Engineer: The target is a tetratricopeptide repeat protein, or possibly one domain of it: MDIFTTVEEKYLQAVEELNWGELPKAHQYFNELIAFDPEYARAYYHLGNFNHYHFKNYQSAGYYYKRCIEIDSDFPEVYEPYLKLVITLKMHKLVKQVATQALSVPGVCEANIYESLGLYAERQQDFKLAENYFKKAEMFNSIPDMQLVFKEHQNRVKSKINSTKTMIYDLLA

The starting minibinder is: MSALELAEDLLARYPNNPQVHYIYESVKEMESSSGPDSEETDDDMRRVRRSIDELARKLEAQER

Predicted structure:
């Protein structure tokens, strides 16, 4: 373990403000950190989150998340918020690219990635694809409380599939 | 001005800025993904244009 580094001390100050202090000060410290060390991936992840969830500056959020990935493509925490961002922006090609990369990174929560893809497919009214993604989310889930959530997603889209079949023709009655 | 027109103008003015390149490519991707059925809220597109304007103002201030 390093005894002391200027970069690590600046990071700890930023996280302290983020968790227990003032959000504007935390944001300032993360900006100072990347000015000092432009290759500190975790700072870009946090700046991405600030822009995504606090400032609603989605283009800046995307830039910071991409910088995080460029520096460390095995940074697992960045992929879920980046995927949610590009889904929000309806960037279909990038949704596929980010999800594919996320699923190849150790430490990424696959269940959450597949849930996001399922919700996106459902929004696009591709209910069969959504069902398949929600089944994968359940398959990769390791959290017992979430099992019901993924099952409810599946049931909801299965109902939508059946409603479509009933409207077109009723040969199974 | 459209979000793409704003991004194109910014890229022409700052062709070597990595953030400007990212914004241009992301706006281009958004427009290529927009079909007749992909109606975005005016709120989403307003946020995109605001992001471009904010970066433009930041870069202009840095020139002084």

Analyst: All structures and effects on binding discussed here come from computation, not from measurement.

Engineer: What does the first trial, E54N in the binder's helix 3, do?

Analyst: It ranks worse. The mutation replaces a negative charge with a shorter, neutral amide. Neither the start nor the variant has a reliable placement on the target, so contacts cannot explain the difference.

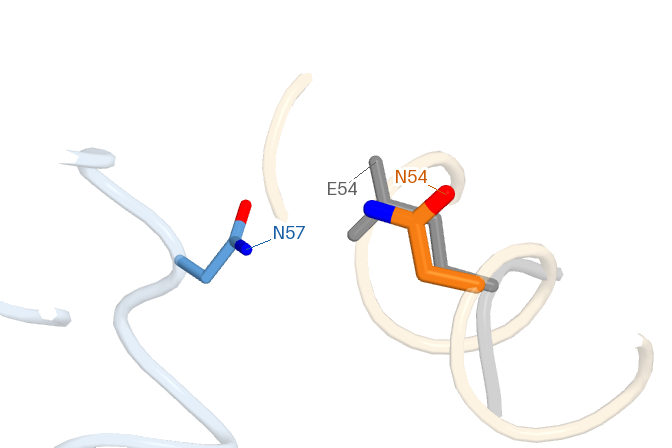
E54N near target N57, with the old side chain in gray, the new one in orange and target residues in blue. Throughout, dashed lines are the polar contacts of just the one model drawn; the description keeps to bonds found in a majority of the models.

Engineer: What about S26A/S51N, in helices 2 and 3?

Analyst: That pair also ranks worse than the start, which remains the incumbent. One serine loses its hydroxyl and the other becomes a larger amide, but the binding mode is still uncertain, and neither mutation can be singled out.

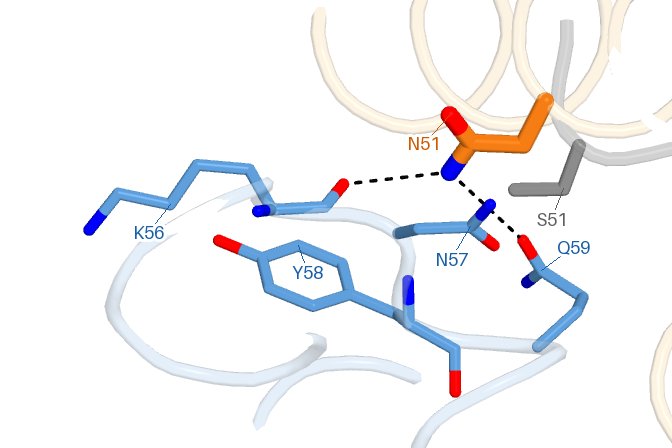
S51N with target K56, N57, Y58 and Q59.

Engineer: And D44L, in helix 3?

Analyst: Predicted affinity increases greatly, and this becomes the incumbent. The binder now has a well-defined position, with L44 resting against the target's Y58 and L89. Burying an aspartate beside an aromatic ring and a leucine would mean stripping water from a charge without compensation. Leucine suits that hydrophobic patch and also favors a helix, so it plausibly anchors the interface.

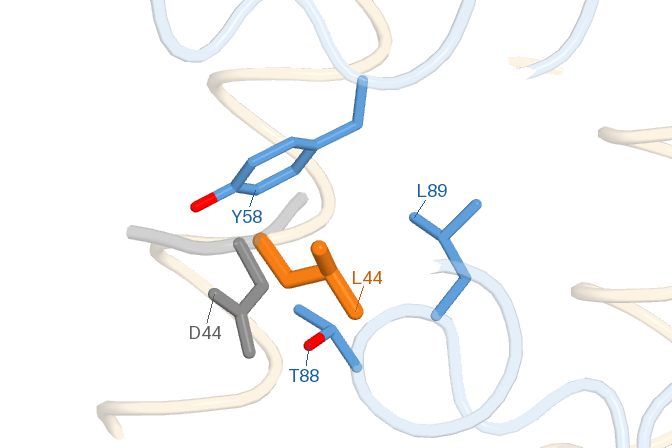
D44L with target Y58, T88 and L89.

Engineer: With L44 in place, how does S26F/E54D fare?

Analyst: It ranks far worse. Binder S26 gives up its hydrogen bond to target Q59, and the phenylalanine lies against Q59, L89 and M91 instead. The shorter D54 loses the hydrogen bond to target N57. Elsewhere, binder E40 gains a salt bridge to target K90, while binder S51 loses its packing with Q59. The lost polar bonds or the ring's bulk could be responsible, but the pair does not separate them.

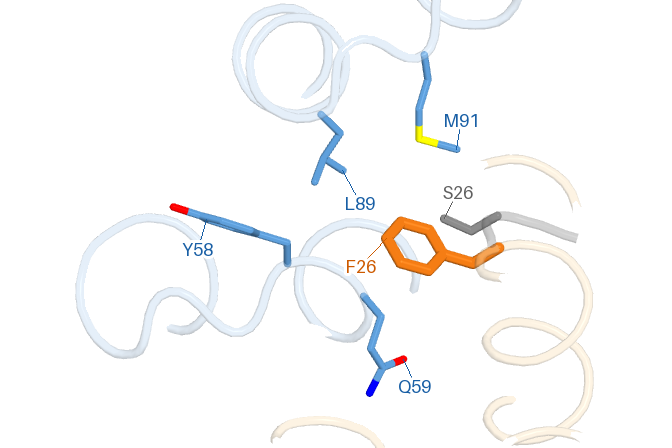
S26F with target Y58, Q59, L89 and M91.

Engineer: What happens with T41D/R47W, both in helix 3?

Analyst: Predicted affinity decreases sharply. At binder position 41, a hydrogen bond to target K90 becomes a salt bridge. W47 lies against target K56 and Y58, just as the arginine does, and binder Y22 gains a hydrogen bond to the backbone of target G62. These look like reasonable contacts, and they do not explain the drop.

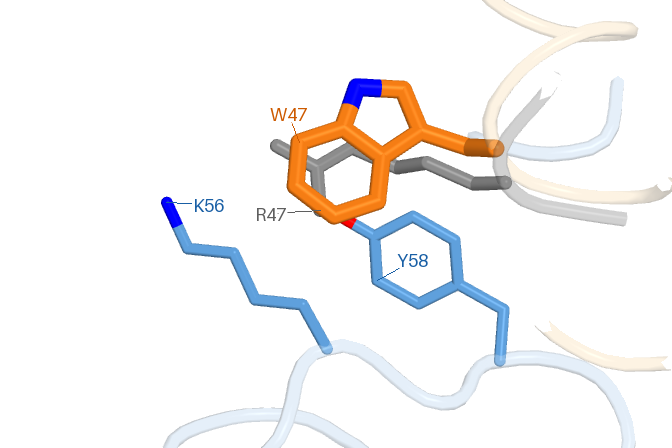
R47W with target K56 and Y58.

Engineer: How about E40Q/S51E, on the same helix?

Analyst: The ranking is about level, so the incumbent stays. Binder residue 40 only grazes target K90 either way. In place of serine's hydrogen bond to target N57, E51 lies along N57 and Q59 and hydrogen-bonds to S60 and the backbone of Y58, Q59 and S60. Binder Y22 also gains contact with Q59. However, the binder's T41 and E54 lose their hydrogen bonds to target K90 and N57, so gains and losses may cancel.

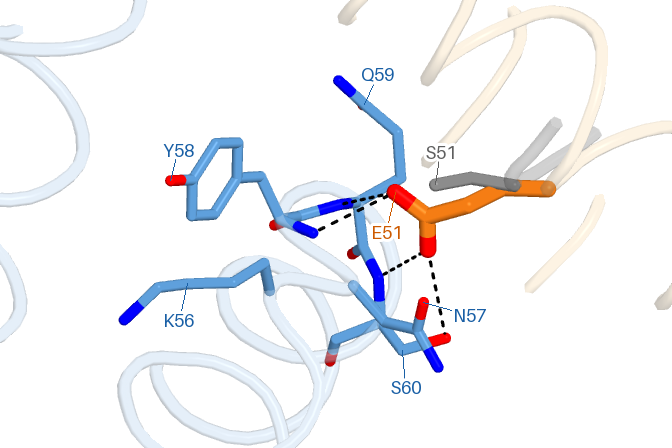
S51E with target K56, N57, Y58, Q59 and S60.

Engineer: What does E40V/L44M do?

Analyst: It ranks worse. V40 sits against target K90, and M44 reaches target T88 as well as Y58 and L89. Binder S33 gains a backbone hydrogen bond with target H92, while binder T41 loses its bond to K90. Flexible methionine may cost more to hold still than leucine, and valine is a poorer helix former than glutamate. Either could outweigh the wider contact.

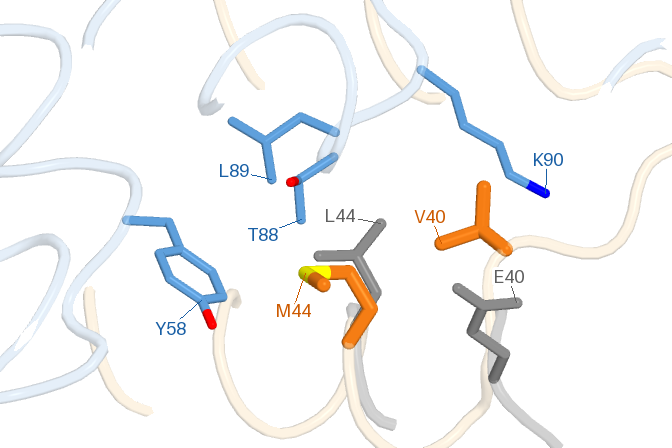
L44M and E40V with target Y58, T88, L89 and K90.

Engineer: And Y22F alone, in helix 2?

Analyst: Predicted affinity decreases. Both rings lie against the target's G62, Y63 and K66, and binder S26 picks up contact with target M91. The mutation removes only a hydroxyl, so that group appears useful, perhaps by suiting a partly exposed polar edge. No lost hydrogen bond is evident to confirm this.

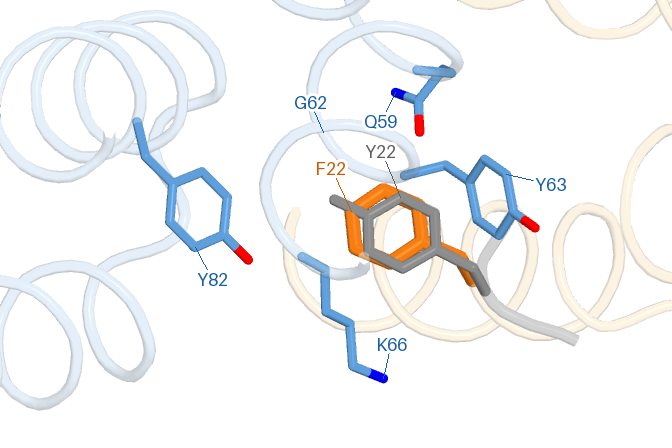
Y22F with target Q59, G62, Y63, K66 and Y82.

Engineer: Farther along helix 2, what about E29F?

Analyst: That ranks far worse, and the binder no longer has a dependable placement. In the incumbent, E29 lies against target M91 and hydrogen-bonds to the backbone of target L94. Phenylalanine cannot make that bond, and its rigid ring may fit poorly where the target presents polar backbone groups.

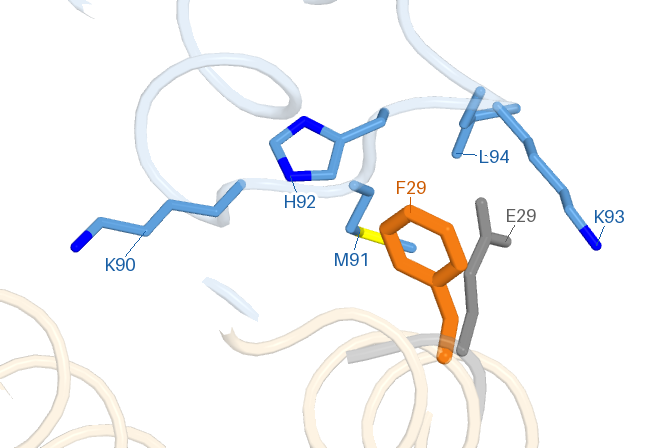
E29F laid onto the earlier design's pose, with target K90, M91, H92, K93 and L94.

Engineer: How does V48R, in helix 3, turn out?

Analyst: Predicted affinity decreases steeply, and again the binding mode becomes uncertain. Binder V48 sits against target Q59, one helical turn from the binder's L44. A long, charged arginine probably has too little room there, or too little access to water.

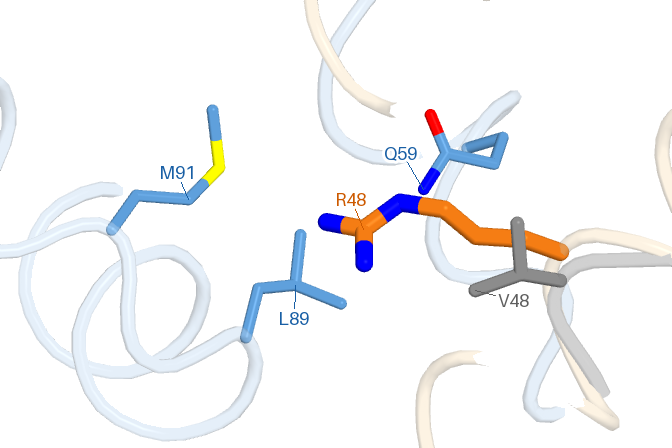
V48R laid onto the earlier design's pose, with target Q59, L89 and M91.

Engineer: What about Q19E/V48A, in helices 2 and 3?

Analyst: It ranks better and becomes the incumbent, carrying D44L with it. E19 keeps glutamine's contact with target Y63 but loses the hydrogen bond to target S60. A48 only brushes target Q59, and binder S51 stops packing against Q59, while binder E40 gains a salt bridge to target K90. A smaller, helix-favoring alanine might let the surfaces settle together more comfortably, but neither mutation is tested alone, so the gain belongs to the pair.

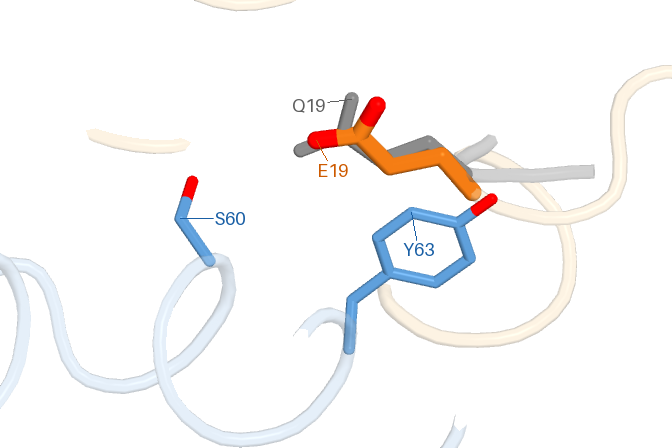
Q19E with target S60 and Y63.

Engineer: On that incumbent, what does E29D do?

Analyst: Predicted affinity is essentially unchanged, and E29 stays. Here the glutamate hydrogen-bonds to the backbone of target H92 and K93. The shorter aspartate loses those bonds but still touches target M91. The bonds therefore seem dispensable, which suggests that phenylalanine's trouble at this position lies more in its bulk or lack of polarity.

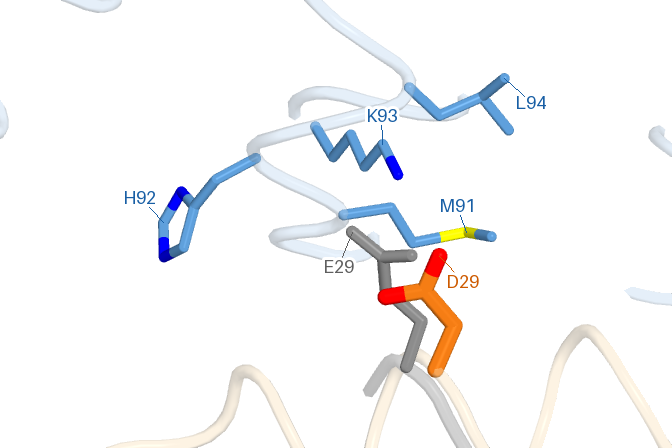
E29D with target M91, H92, K93 and L94.

Engineer: And S51N, this time by itself?

Analyst: The variant ranks worse. N51 keeps serine's hydrogen bond to target N57, lies against that residue and adds a bond to target Q59. Binder E19 also bonds to target S60. But the binder's S26 loses its bond to Q59, and its E54 loses the one to N57. Asparagine may be competing for partners that other binder residues already use.

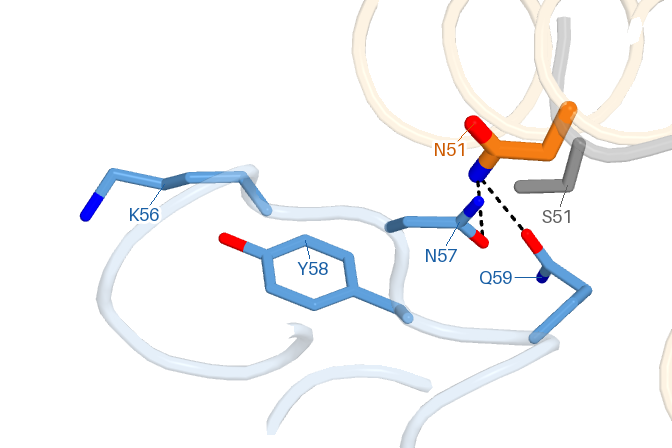
S51N with target K56, N57, Y58 and Q59.

Engineer: What about P18E, near the beginning of helix 2?

Analyst: It ranks about the same and is not kept. The proline makes only glancing contact with target Y63, and the glutamate comes close to the like charge of target E70. This position is probably peripheral enough for water to soften the repulsion.

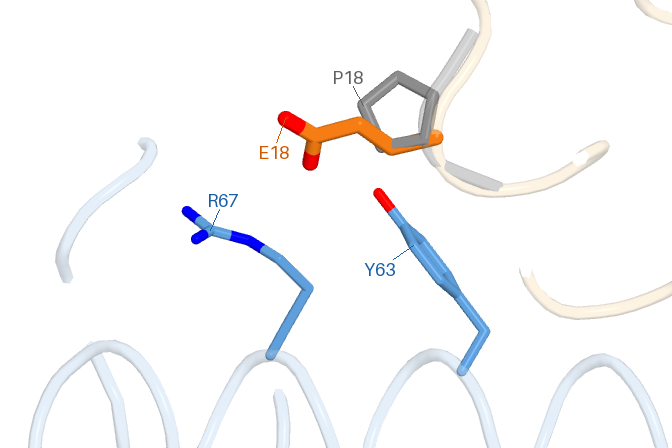
P18E with target Y63 and R67.

Engineer: What does reversing the neighboring charge with E19R do?

Analyst: Predicted affinity holds roughly steady, so E19 remains. Arginine keeps the contact with target Y63 and adds hydrogen bonds to target S60 and Y64, with no net benefit. Since either charge serves, what counts may be a long side chain that can lie against the ring.

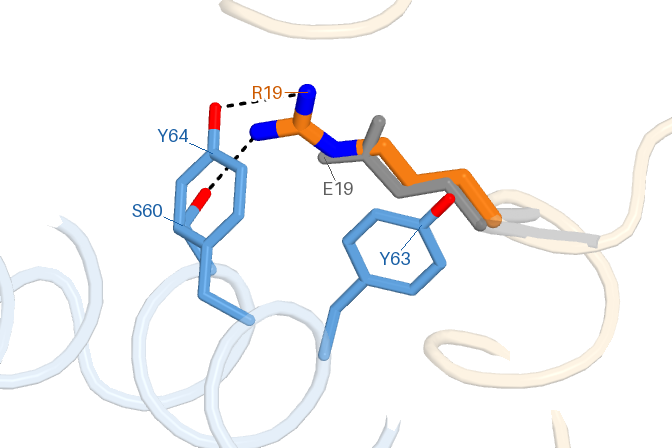
E19R with target S60, Y63 and Y64.

Engineer: How does Y22F/S26A fare, both in helix 2?

Analyst: It ranks far worse. F22 keeps its contacts with target G62, Y63 and K66 and adds Q59. A26 touches target M91 but cannot hydrogen-bond to Q59, and binder E29 loses its bond to the backbone of target K93. New contacts form between binder P18 and target Y63, binder E19 and target S60, and binder S51 and Q59. The drop exceeds that of Y22F alone, hinting that the S26 hydroxyl matters too, though the two trials start from different incumbents.

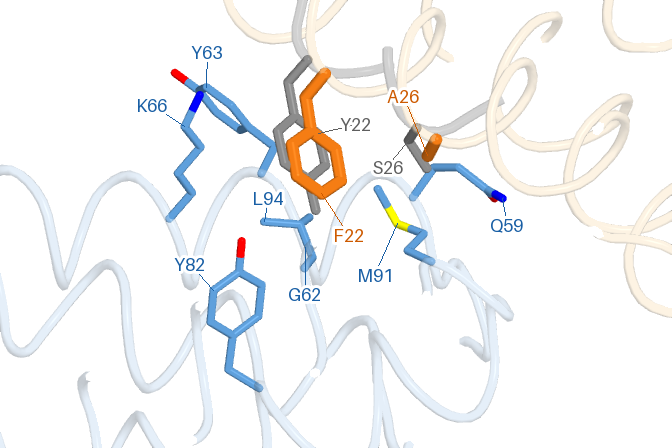
Y22F and S26A with target Q59, G62, Y63, K66, Y82, M91 and L94.

Engineer: And E54R, in helix 3?

Analyst: There is little difference in ranking, and the incumbent stays. Glutamate's hydrogen bond to target N57 gives way to a faint touch from arginine. That bond appears to contribute little, so its loss is a weak explanation for the declines with S26F/E54D and S51N.

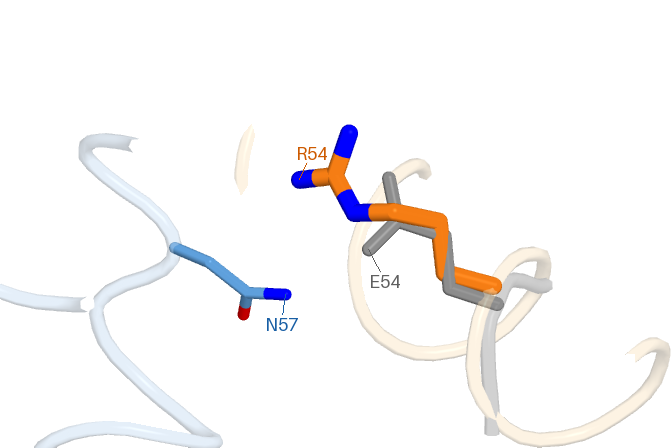
E54R with target N57.

Engineer: Which design is best overall?

Analyst: The one carrying Q19E/D44L/V48A ranks far better than the start and has a confidently predicted interface. Its sequence is: MSALELAEDLLARYPNNPEVHYIYESVKEMESSSGPDSEETDDLMRRARRSIDELARKLEAQER

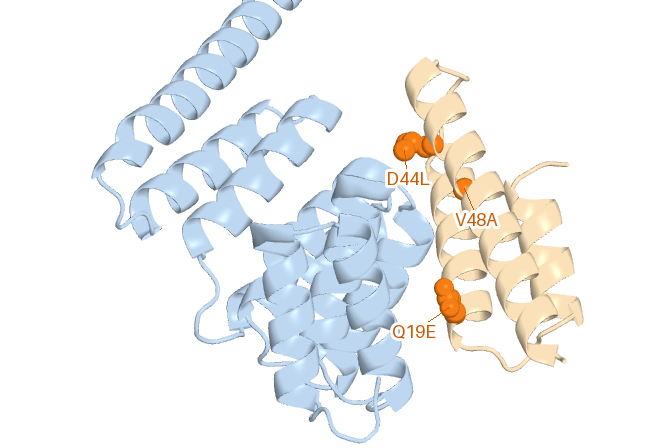
The whole final complex, with the target in pale blue, the binder in pale orange and side chains that differ from the start as orange spheres.

Engineer: What does this target want from a binder?

Analyst: The predictions favor a hydrophobic anchor surrounded by well-fitting polar residues. On the binder's helix 3, the clearest preference is leucine rather than aspartate at 44, against target Y58 and L89. Nearby, they favor a small residue at 48 and serine over asparagine at 51, which bonds to target N57. Binder R47 lies along target K56 and Y58, and binder E40 pairs with target K90, though neither is tested alone.

On helix 2, they favor tyrosine at 22, against target G62, Y63 and K66, and probably serine at 26, bonded to target Q59. Either acidic residue serves at 29, beside target M91. The binder's I23 meets target Q59, its M30 meets L89 and M91, and its S33 meets H92 and the K90 backbone, but these positions are never varied. Binder positions 18, 19 and 54 tolerate the charge changes tried on the final design.

The changes to avoid are arginine at 48, phenylalanine at 29 and loss of the hydroxyl at 22, with caution about large rings at 26 and 47. Extra contacts alone are a poor guide, since several variants gain them while predicted affinity stays level or decreases.